The target is a bacterial BrnT family toxin.

Target sequence: MSELRFEWDPHKAALNKRKHGVTFEDAQSVFSDERAKLIDDPDHSHDEERFILLGLSSSLRLLVVAHCYRAEGNVIRIISARKATREEQADYP

Starting minibinder sequence: SLRRKLRFLLLYARIAMALLNVGTLSPEEAKTYFYRQAARFLEEEKEEELEEGVEEEEIEEEEKEALAIAASFLDRELAAYRARAAQ

The predicted pose of the binder on its target:
Amino acid sequence: MSELRFEWDPHKAALNKRKHGVTFEDAQSVFSDERAKLIDDPDHSHDEERFILLGLSSSLRLLVVAHCYRAEGNVIRIISARKATREEQADYP
Amino acid sequence: SLRRKLRFLLLYARIAMALLNVGTLSPEEAKTYFYRQAARFLEEEKEEELEEGVEEEEIEEEEKEALAIAASFLDRELAAYRARAAQ
Repeated sequence: MSELRFEWDPHKAALNKRKHGVTFEDAQSVFSDERAKLIDDPDHSHDEERFILLGLSSSLRLLVVAHCYRAEGNVIRIISARKATREEQADYP
Repeated sequence: SLRRKLRFLLLYARIAMALLNVGTLSPEEAKTYFYRQAARFLEEEKEEELEEGVEEEEIEEEEKEALAIAASFLDRELAAYRARAAQ
């Protein structure tokens, strides 16, 4: 398999869709948004560094995508995704 | 700081390669993606560092070093990708 890839827990993806109405496939598409803002998330960085990506999905929704980097950075793991709040939308360029 | 610049530039290189491997980007698009994201991040970082009183010479030295390291990482990953594609 390719070493640099996206990954997620299917159970968490199902929970996220139920809770937030956002699929992880849609969340992955945010990484293609060249205007997306990559932000530290130090409050949630316990055993591994956690980051936030704020950007537009391919379905044209502005999302907040929590993710981390595993396997020495070879895996981008999507943890959760939701629609940006009105306040967060102001941070999008 | 150099550590922060390198951290984020390496993240953008990893994102570019992940997008290449899923088929969203071509190898040339992955390279363009990396340099575009790196330039934008470094510009924003420099504005913040100047406001914090960091000397411009120090900022520019850090940018050069972080870019060299992250670009070298990207070049190695692209070479590995091309080698796999040739099989």

All structures and binding outcomes here come from computation, and none has been measured.

## Round 1

What does Ile15→Leu + Val22→Tyr in the binder do to affinity for the target?

Prediction: It reduces it sharply. In the parent, the best design so far, these first-helix residues make hydrophobic contacts: Ile15 with target Phe31 and Ile76, and Val22 with target Phe6. The variant cannot be placed reliably. Leucine's different branching or tyrosine's bulk may spoil the fit.

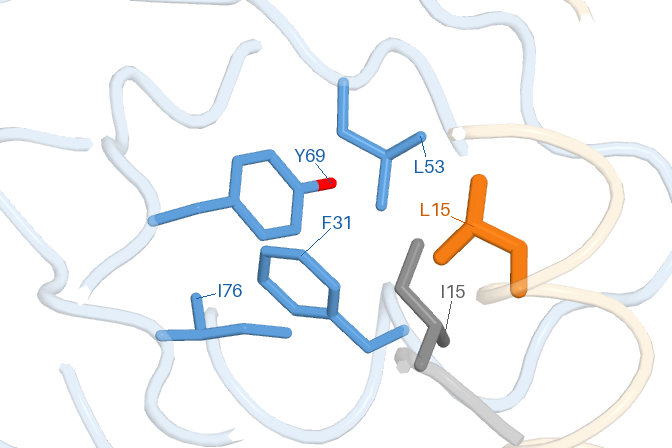
Ile15→Leu near target Phe31, Tyr69 and Ile76, with the old side chain gray, the new one orange and target residues blue. These views use one predicted model apiece and draw its polar contacts as dashes; the discussion ignores those that don't recur across predictions.

## Round 2

Would you expect Glu77→Ala to destabilise the complex?

Prediction: No, stability likely stays about the same. Glu77, on the binder's third helix, touches target Leu4, whereas alanine makes no lasting contact. Binder Arg7 also loses its salt bridge to target Glu49. Neither loss seems costly here, but without a gain the parent stays.

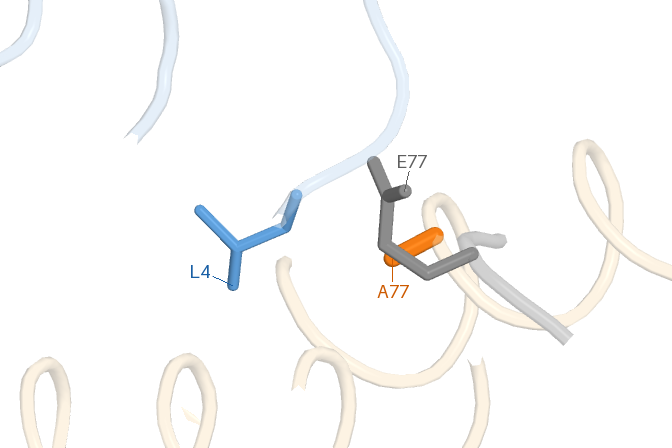
Glu77→Ala beside target Leu4.

## Round 3

Rank Ala18→Gly + Arg36→Ala against the parent: which binds more strongly?

Prediction: The parent, by far. Ala18 rests against target Arg5 and Phe6, while Arg36, on the second helix, forms a salt bridge with target Glu34. The variant has no dependable binding position. Glycine may weaken the first helix and alanine removes the charge pair, but their effects cannot be separated.

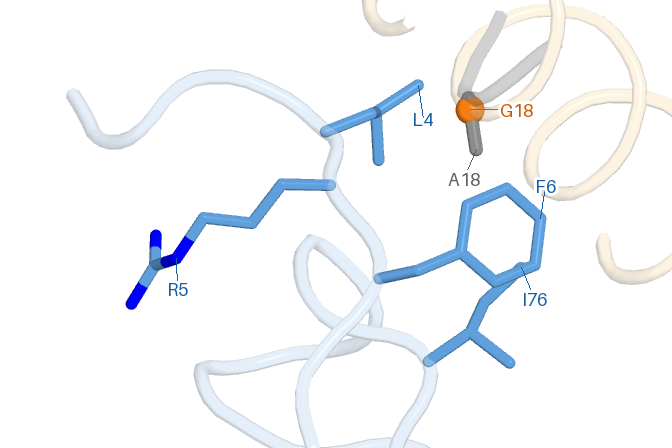
Ala18→Gly among target Leu4, Arg5, Phe6 and Ile76.

## Round 4

Would Phe8→Met + Leu19→Asn tighten or loosen the grip on the target?

Prediction: Loosen it greatly. Phe8 lies against target Leu38, Asp40 and Phe51, and Leu19 against target Phe6, Phe31 and Ser32. No convincing complex emerges. Losing a flat ring and putting a polar amide beside aromatic residues could each contribute.

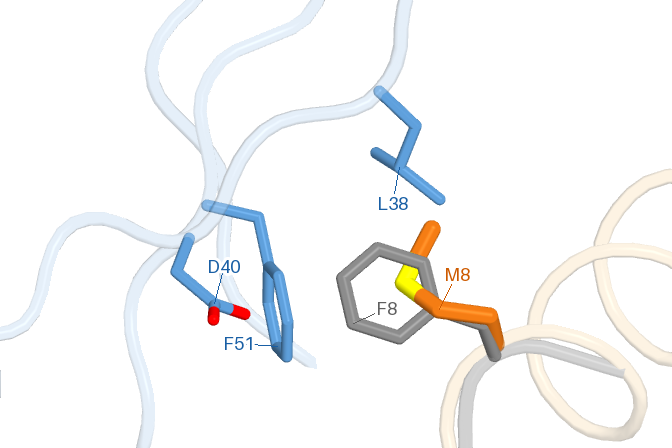
Phe8→Met, overlaid on the parent's pose, near target Leu38, Asp40 and Phe51.

## Round 5

How does Arg36→Gln alter the interaction with the target?

Prediction: The interaction is greatly diminished. Arginine's salt bridge to target Glu34 gives way to a glancing contact. Binder Gln37 gains a backbone hydrogen bond to Glu34, while binder Arg40 loses one to target Arg35. Since this mutation comes alone, it suggests that the acidic loop needs a positive partner here.

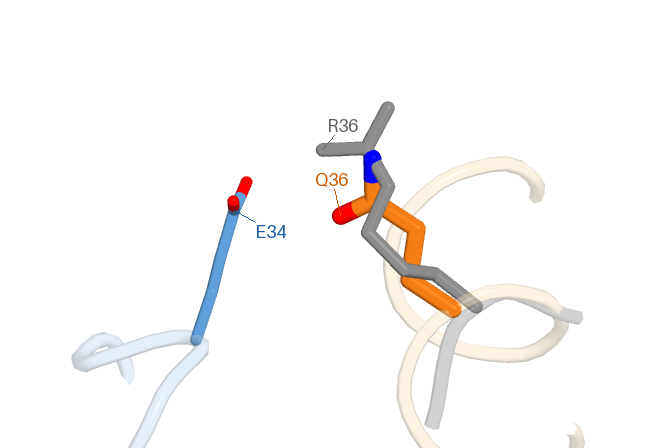
Arg36→Gln beside target Glu34.

## Round 6

What does Ala18→Leu do to affinity?

Prediction: It lowers it steeply. Alanine's methyl group sits against target Arg5 and Phe6, and with leucine the binder's placement becomes uncertain. The helix probably passes too close to the target to accommodate the larger side chain.

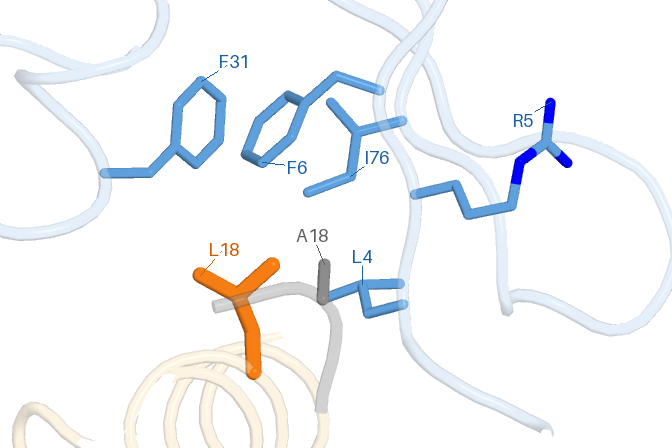
Ala18→Leu among target Leu4, Arg5, Phe6, Phe31 and Ile76.

## Round 7

Would you expect Phe8→Leu + Tyr33→Trp to destabilise the complex?

Prediction: Yes, likely severely. In the parent, Phe8 covers target Leu38 and Phe51, and Tyr33, on the second helix, hydrogen-bonds to the backbone of target Phe31. The variant finds no reliable fit. Leucine offers less surface and tryptophan lacks the hydroxyl, so either could be responsible.

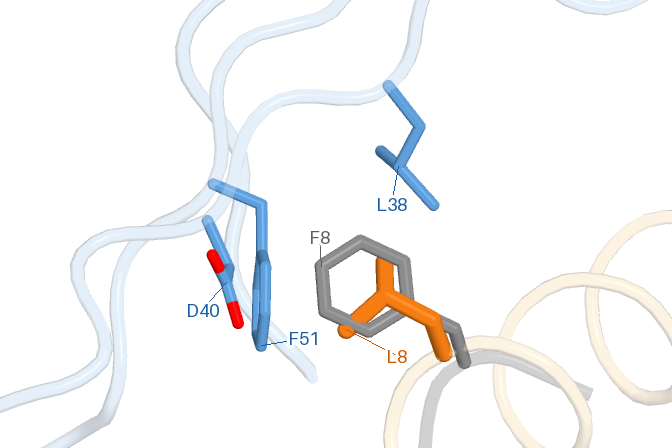
Phe8→Leu near target Leu38, Asp40 and Phe51.

## Round 8

Which binds more strongly, the parent or Leu2→Lys + Val22→Gln?

Prediction: The variant appears stronger. Gln22 keeps valine's contact with target Phe6 and adds a hydrogen bond to target Gln28, its amide reaching a polar neighbour of the hydrophobic patch. Position 2 has no lasting target contact before or after. The new bond is a plausible explanation, though Lys2 could help indirectly. Both mutations carry forward.

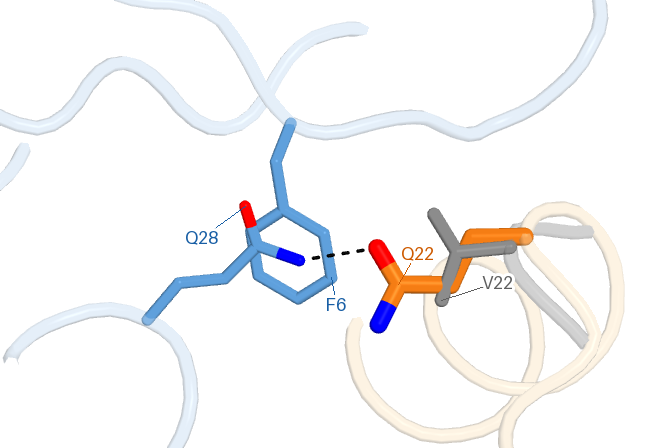
Val22→Gln beside target Phe6 and Gln28.

## Round 9

Would Phe8→Leu + Glu77→Gln tighten or loosen the grip?

Prediction: Loosen it. Leu8 still reaches target Phe51 but loses the ring's contacts with target Leu38 and Asp40. Gln77 touches target Leu4 as glutamate did. Position 77 tolerated alanine earlier, so reduced coverage at position 8 is the likelier cause.

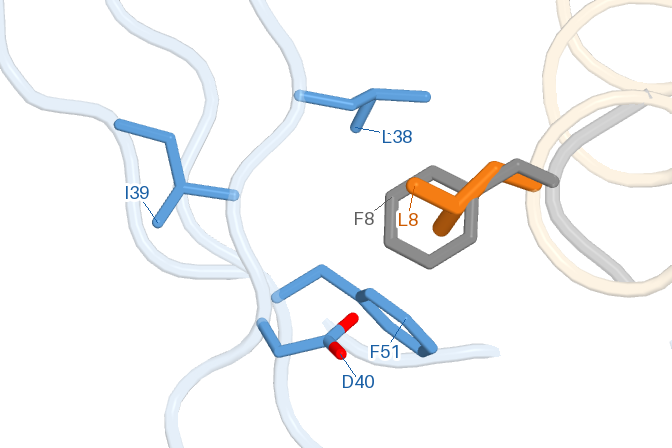
Phe8→Leu near target Leu38, Ile39, Asp40 and Phe51.

## Round 10

How does Arg14→Ile + Leu19→Asp alter the interaction?

Prediction: It is strongly diminished. Arg14 lies along target Leu4 and hydrogen-bonds to the backbone of target Gly73, while Leu19 meets target Phe6 and Phe31. The variant's binding position is unresolved. Isoleucine cannot make that side-chain bond, and burying aspartate against aromatic rings is probably costly.

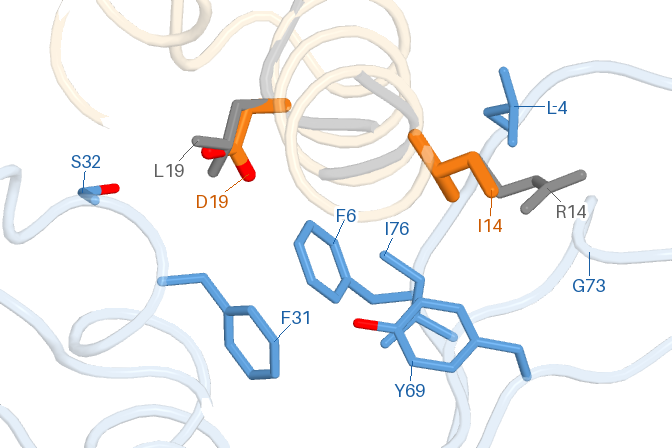
Arg14→Ile + Leu19→Asp, overlaid on the parent's pose, near target Leu4, Phe6, Phe31 and Gly73.

## Round 11

What does Tyr12→Lys + Tyr33→Glu do to affinity?

Prediction: It reduces it heavily. Tyr12 leans on target Leu38, and Tyr33 bonds to the backbone of target Phe31. With both rings replaced by charges, no trustworthy arrangement appears. Lysine may cover the leucine poorly, and glutamate may be repelled by target Asp33 and Glu34.

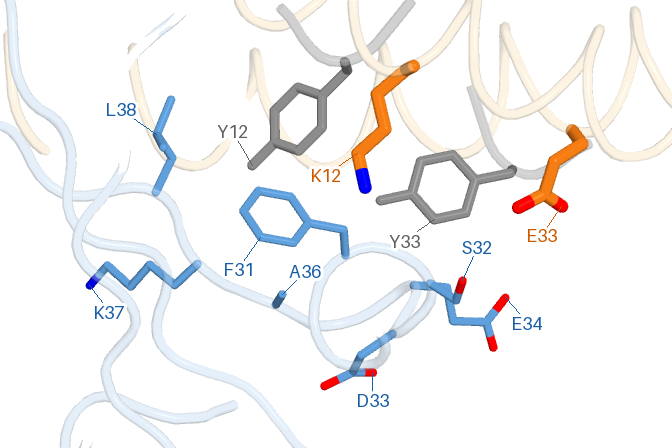
Tyr12→Lys + Tyr33→Glu near target Phe31, Asp33, Glu34 and Leu38.

## Round 12

Would you expect Tyr12→Leu + Leu19→Trp to destabilise the complex?

Prediction: Yes, probably by a lot. The parent sets Tyr12 against target Leu38 and Leu19 against target Phe6 and Phe31, but the variant has no well-defined placement. Both replacements are hydrophobic, so shape may be the issue: too little side chain at 12, too much at 19, or both.

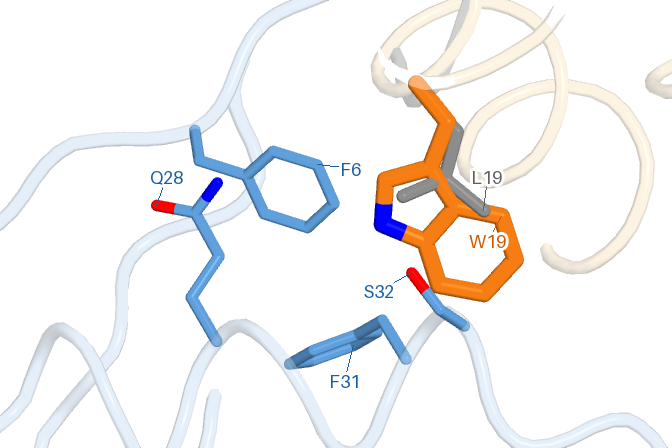
Leu19→Trp, overlaid on the parent's pose, near target Phe6, Gln28, Phe31 and Ser32.

## Round 13

Rank Arg7→Gln + Ala18→Ile against the parent: which binds more strongly?

Prediction: The parent, by a wide margin. Gln7 trades salt bridges with target Asp40 and Glu49 for a hydrogen bond to Glu49. Ile18 adds contacts with target Leu4 and Ile76, but binder Arg14 loses Leu4 and binder Ile15 loses Ile76. The larger residue may displace its neighbours, and the lost charge may compound the problem.

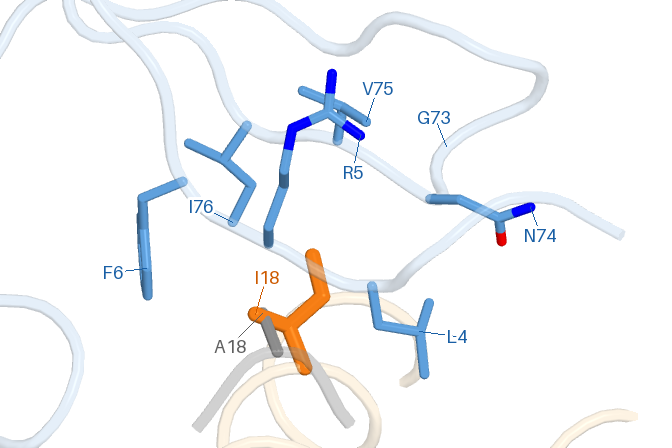
Ala18→Ile among target Leu4, Arg5, Phe6 and Ile76.

## Round 14

Would Ala18→Gly + Leu19→Ile tighten or loosen the grip?

Prediction: Loosen it drastically. These neighbours together cover target Arg5, Phe6 and Phe31, and the variant cannot be positioned with confidence. Glycine removes a methyl group and isoleucine branches closer to the backbone. Either could disturb the helix or its fit.

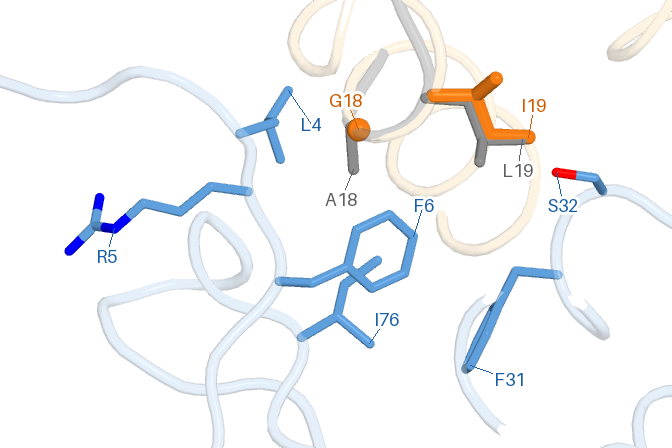
Ala18→Gly + Leu19→Ile, overlaid on the parent's pose, near target Arg5, Phe6 and Phe31.

## Round 15

How does Leu11→Ala alter the interaction?

Prediction: The interaction is enhanced. Leucine touches target Leu38, Phe51 and Tyr69, and alanine keeps only Phe51. However, binder Arg3 gains a salt bridge with target Glu48, and binder Arg7 exchanges its bridge to target Glu49 for a bond to Glu48's backbone. Binder Arg14 lets go of target Gly73. The smaller residue may allow the helix to settle more favorably. Ala11 carries forward.

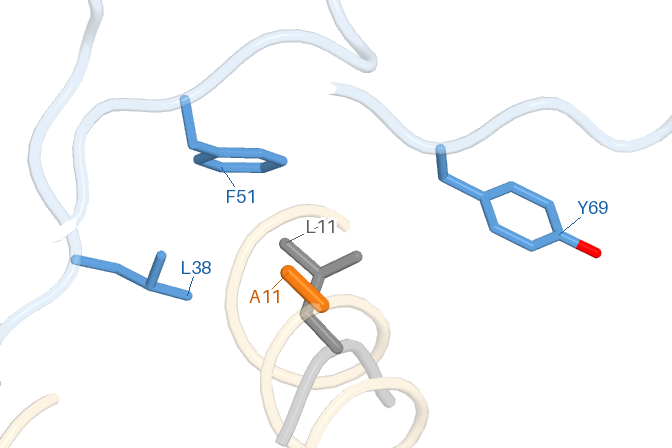
Leu11→Ala near target Leu38, Phe51 and Tyr69.

## Round 16

What does Phe8→Tyr + Gln37→Lys do to affinity?

Prediction: It raises it. Tyr8 keeps the ring against target Leu38, Ile39 and Phe51, and adds hydrogen bonds to the side chain and backbone of target Asp40. Binder Lys37 retains glutamine's bonds to the backbone of target Glu34 and Ala36, and also reaches that of Asp33. Its charge probably suits this acidic loop. Either mutation could account for the gain, and both carry forward.

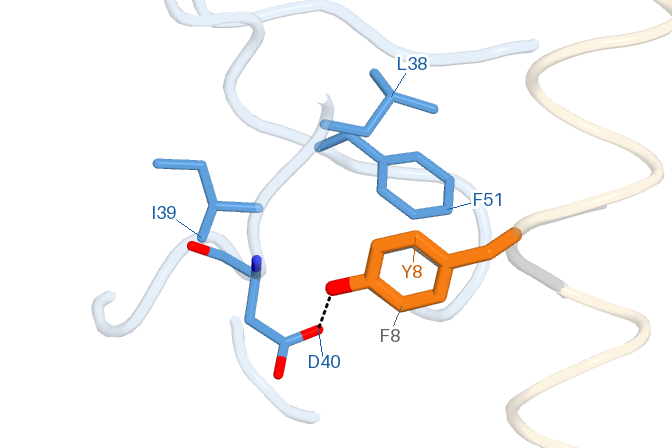
Phe8→Tyr near target Leu38, Ile39, Asp40 and Phe51.

## Round 17

Would you expect Arg7→Asp + Arg36→Gln to destabilise the complex?

Prediction: Yes, likely to a large degree. Asp7 still touches target Phe51 but loses the salt bridge to target Asp40 and the backbone bonds to target Glu48 and Arg50. Gln36 no longer holds target Glu34. Arg36→Gln was already damaging alone, so the added cost of placing aspartate among acidic residues is uncertain.

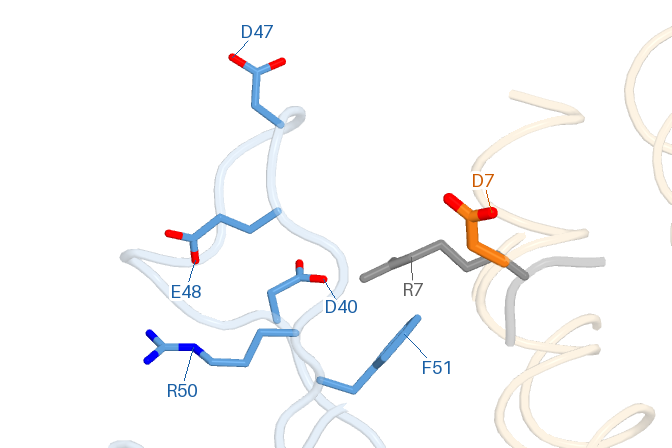
Arg7→Asp near target Asp40, Glu48, Arg50 and Phe51.

## The final design

The best design comes from round 16 and carries Leu2→Lys + Phe8→Tyr + Leu11→Ala + Val22→Gln + Gln37→Lys. It is predicted to bind far better than the starting design, with a confidently modelled interface.

Final sequence: SKRRKLRYLLAYARIAMALLNQGTLSPEEAKTYFYRKAARFLEEEKEEELEEGVEEEEIEEEEKEALAIAASFLDRELAAYRARAAQ

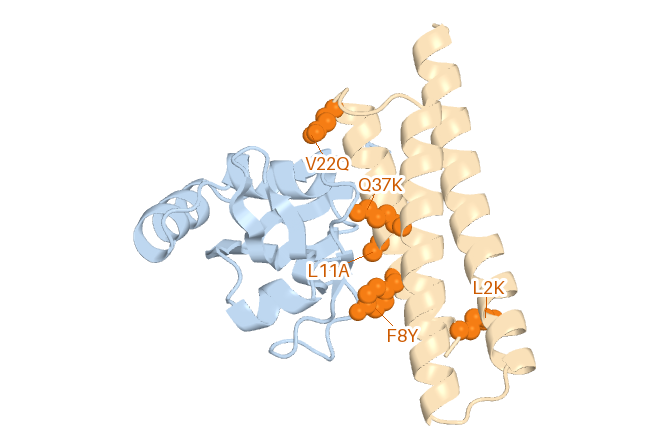
The final complex, with the target pale blue, the binder pale orange and side chains that differ from the start as orange spheres.

## What this target wants

The predictions favor a first helix that fits closely against the target's hydrophobic surface. That means an aromatic ring at binder position 8 over target Leu38 and Phe51, Tyr12 beside target Leu38, and Ile15 and Leu19 against target Phe31. Small alanines suit positions 11 and 18. Hydrogen-bonding side chains appear useful nearby, with Tyr8 reaching target Asp40, and Gln22 and Tyr33 reaching target Gln28 and the Phe31 backbone.

They also favor positive charge around that surface: binder Arg3, Arg4, Arg7 and Arg14 toward target Asp40, Glu48 and Glu49, and binder Arg36 and Lys37 toward the target's Glu34 loop.

The clearest things to avoid are bulk at position 18 and loss of charge at 36. Glycine at 18, non-aromatic residues at 8, 12 or 33, and replacements for Arg7 or Leu19 also fare poorly in the models, although the evidence for those comes only from paired mutations.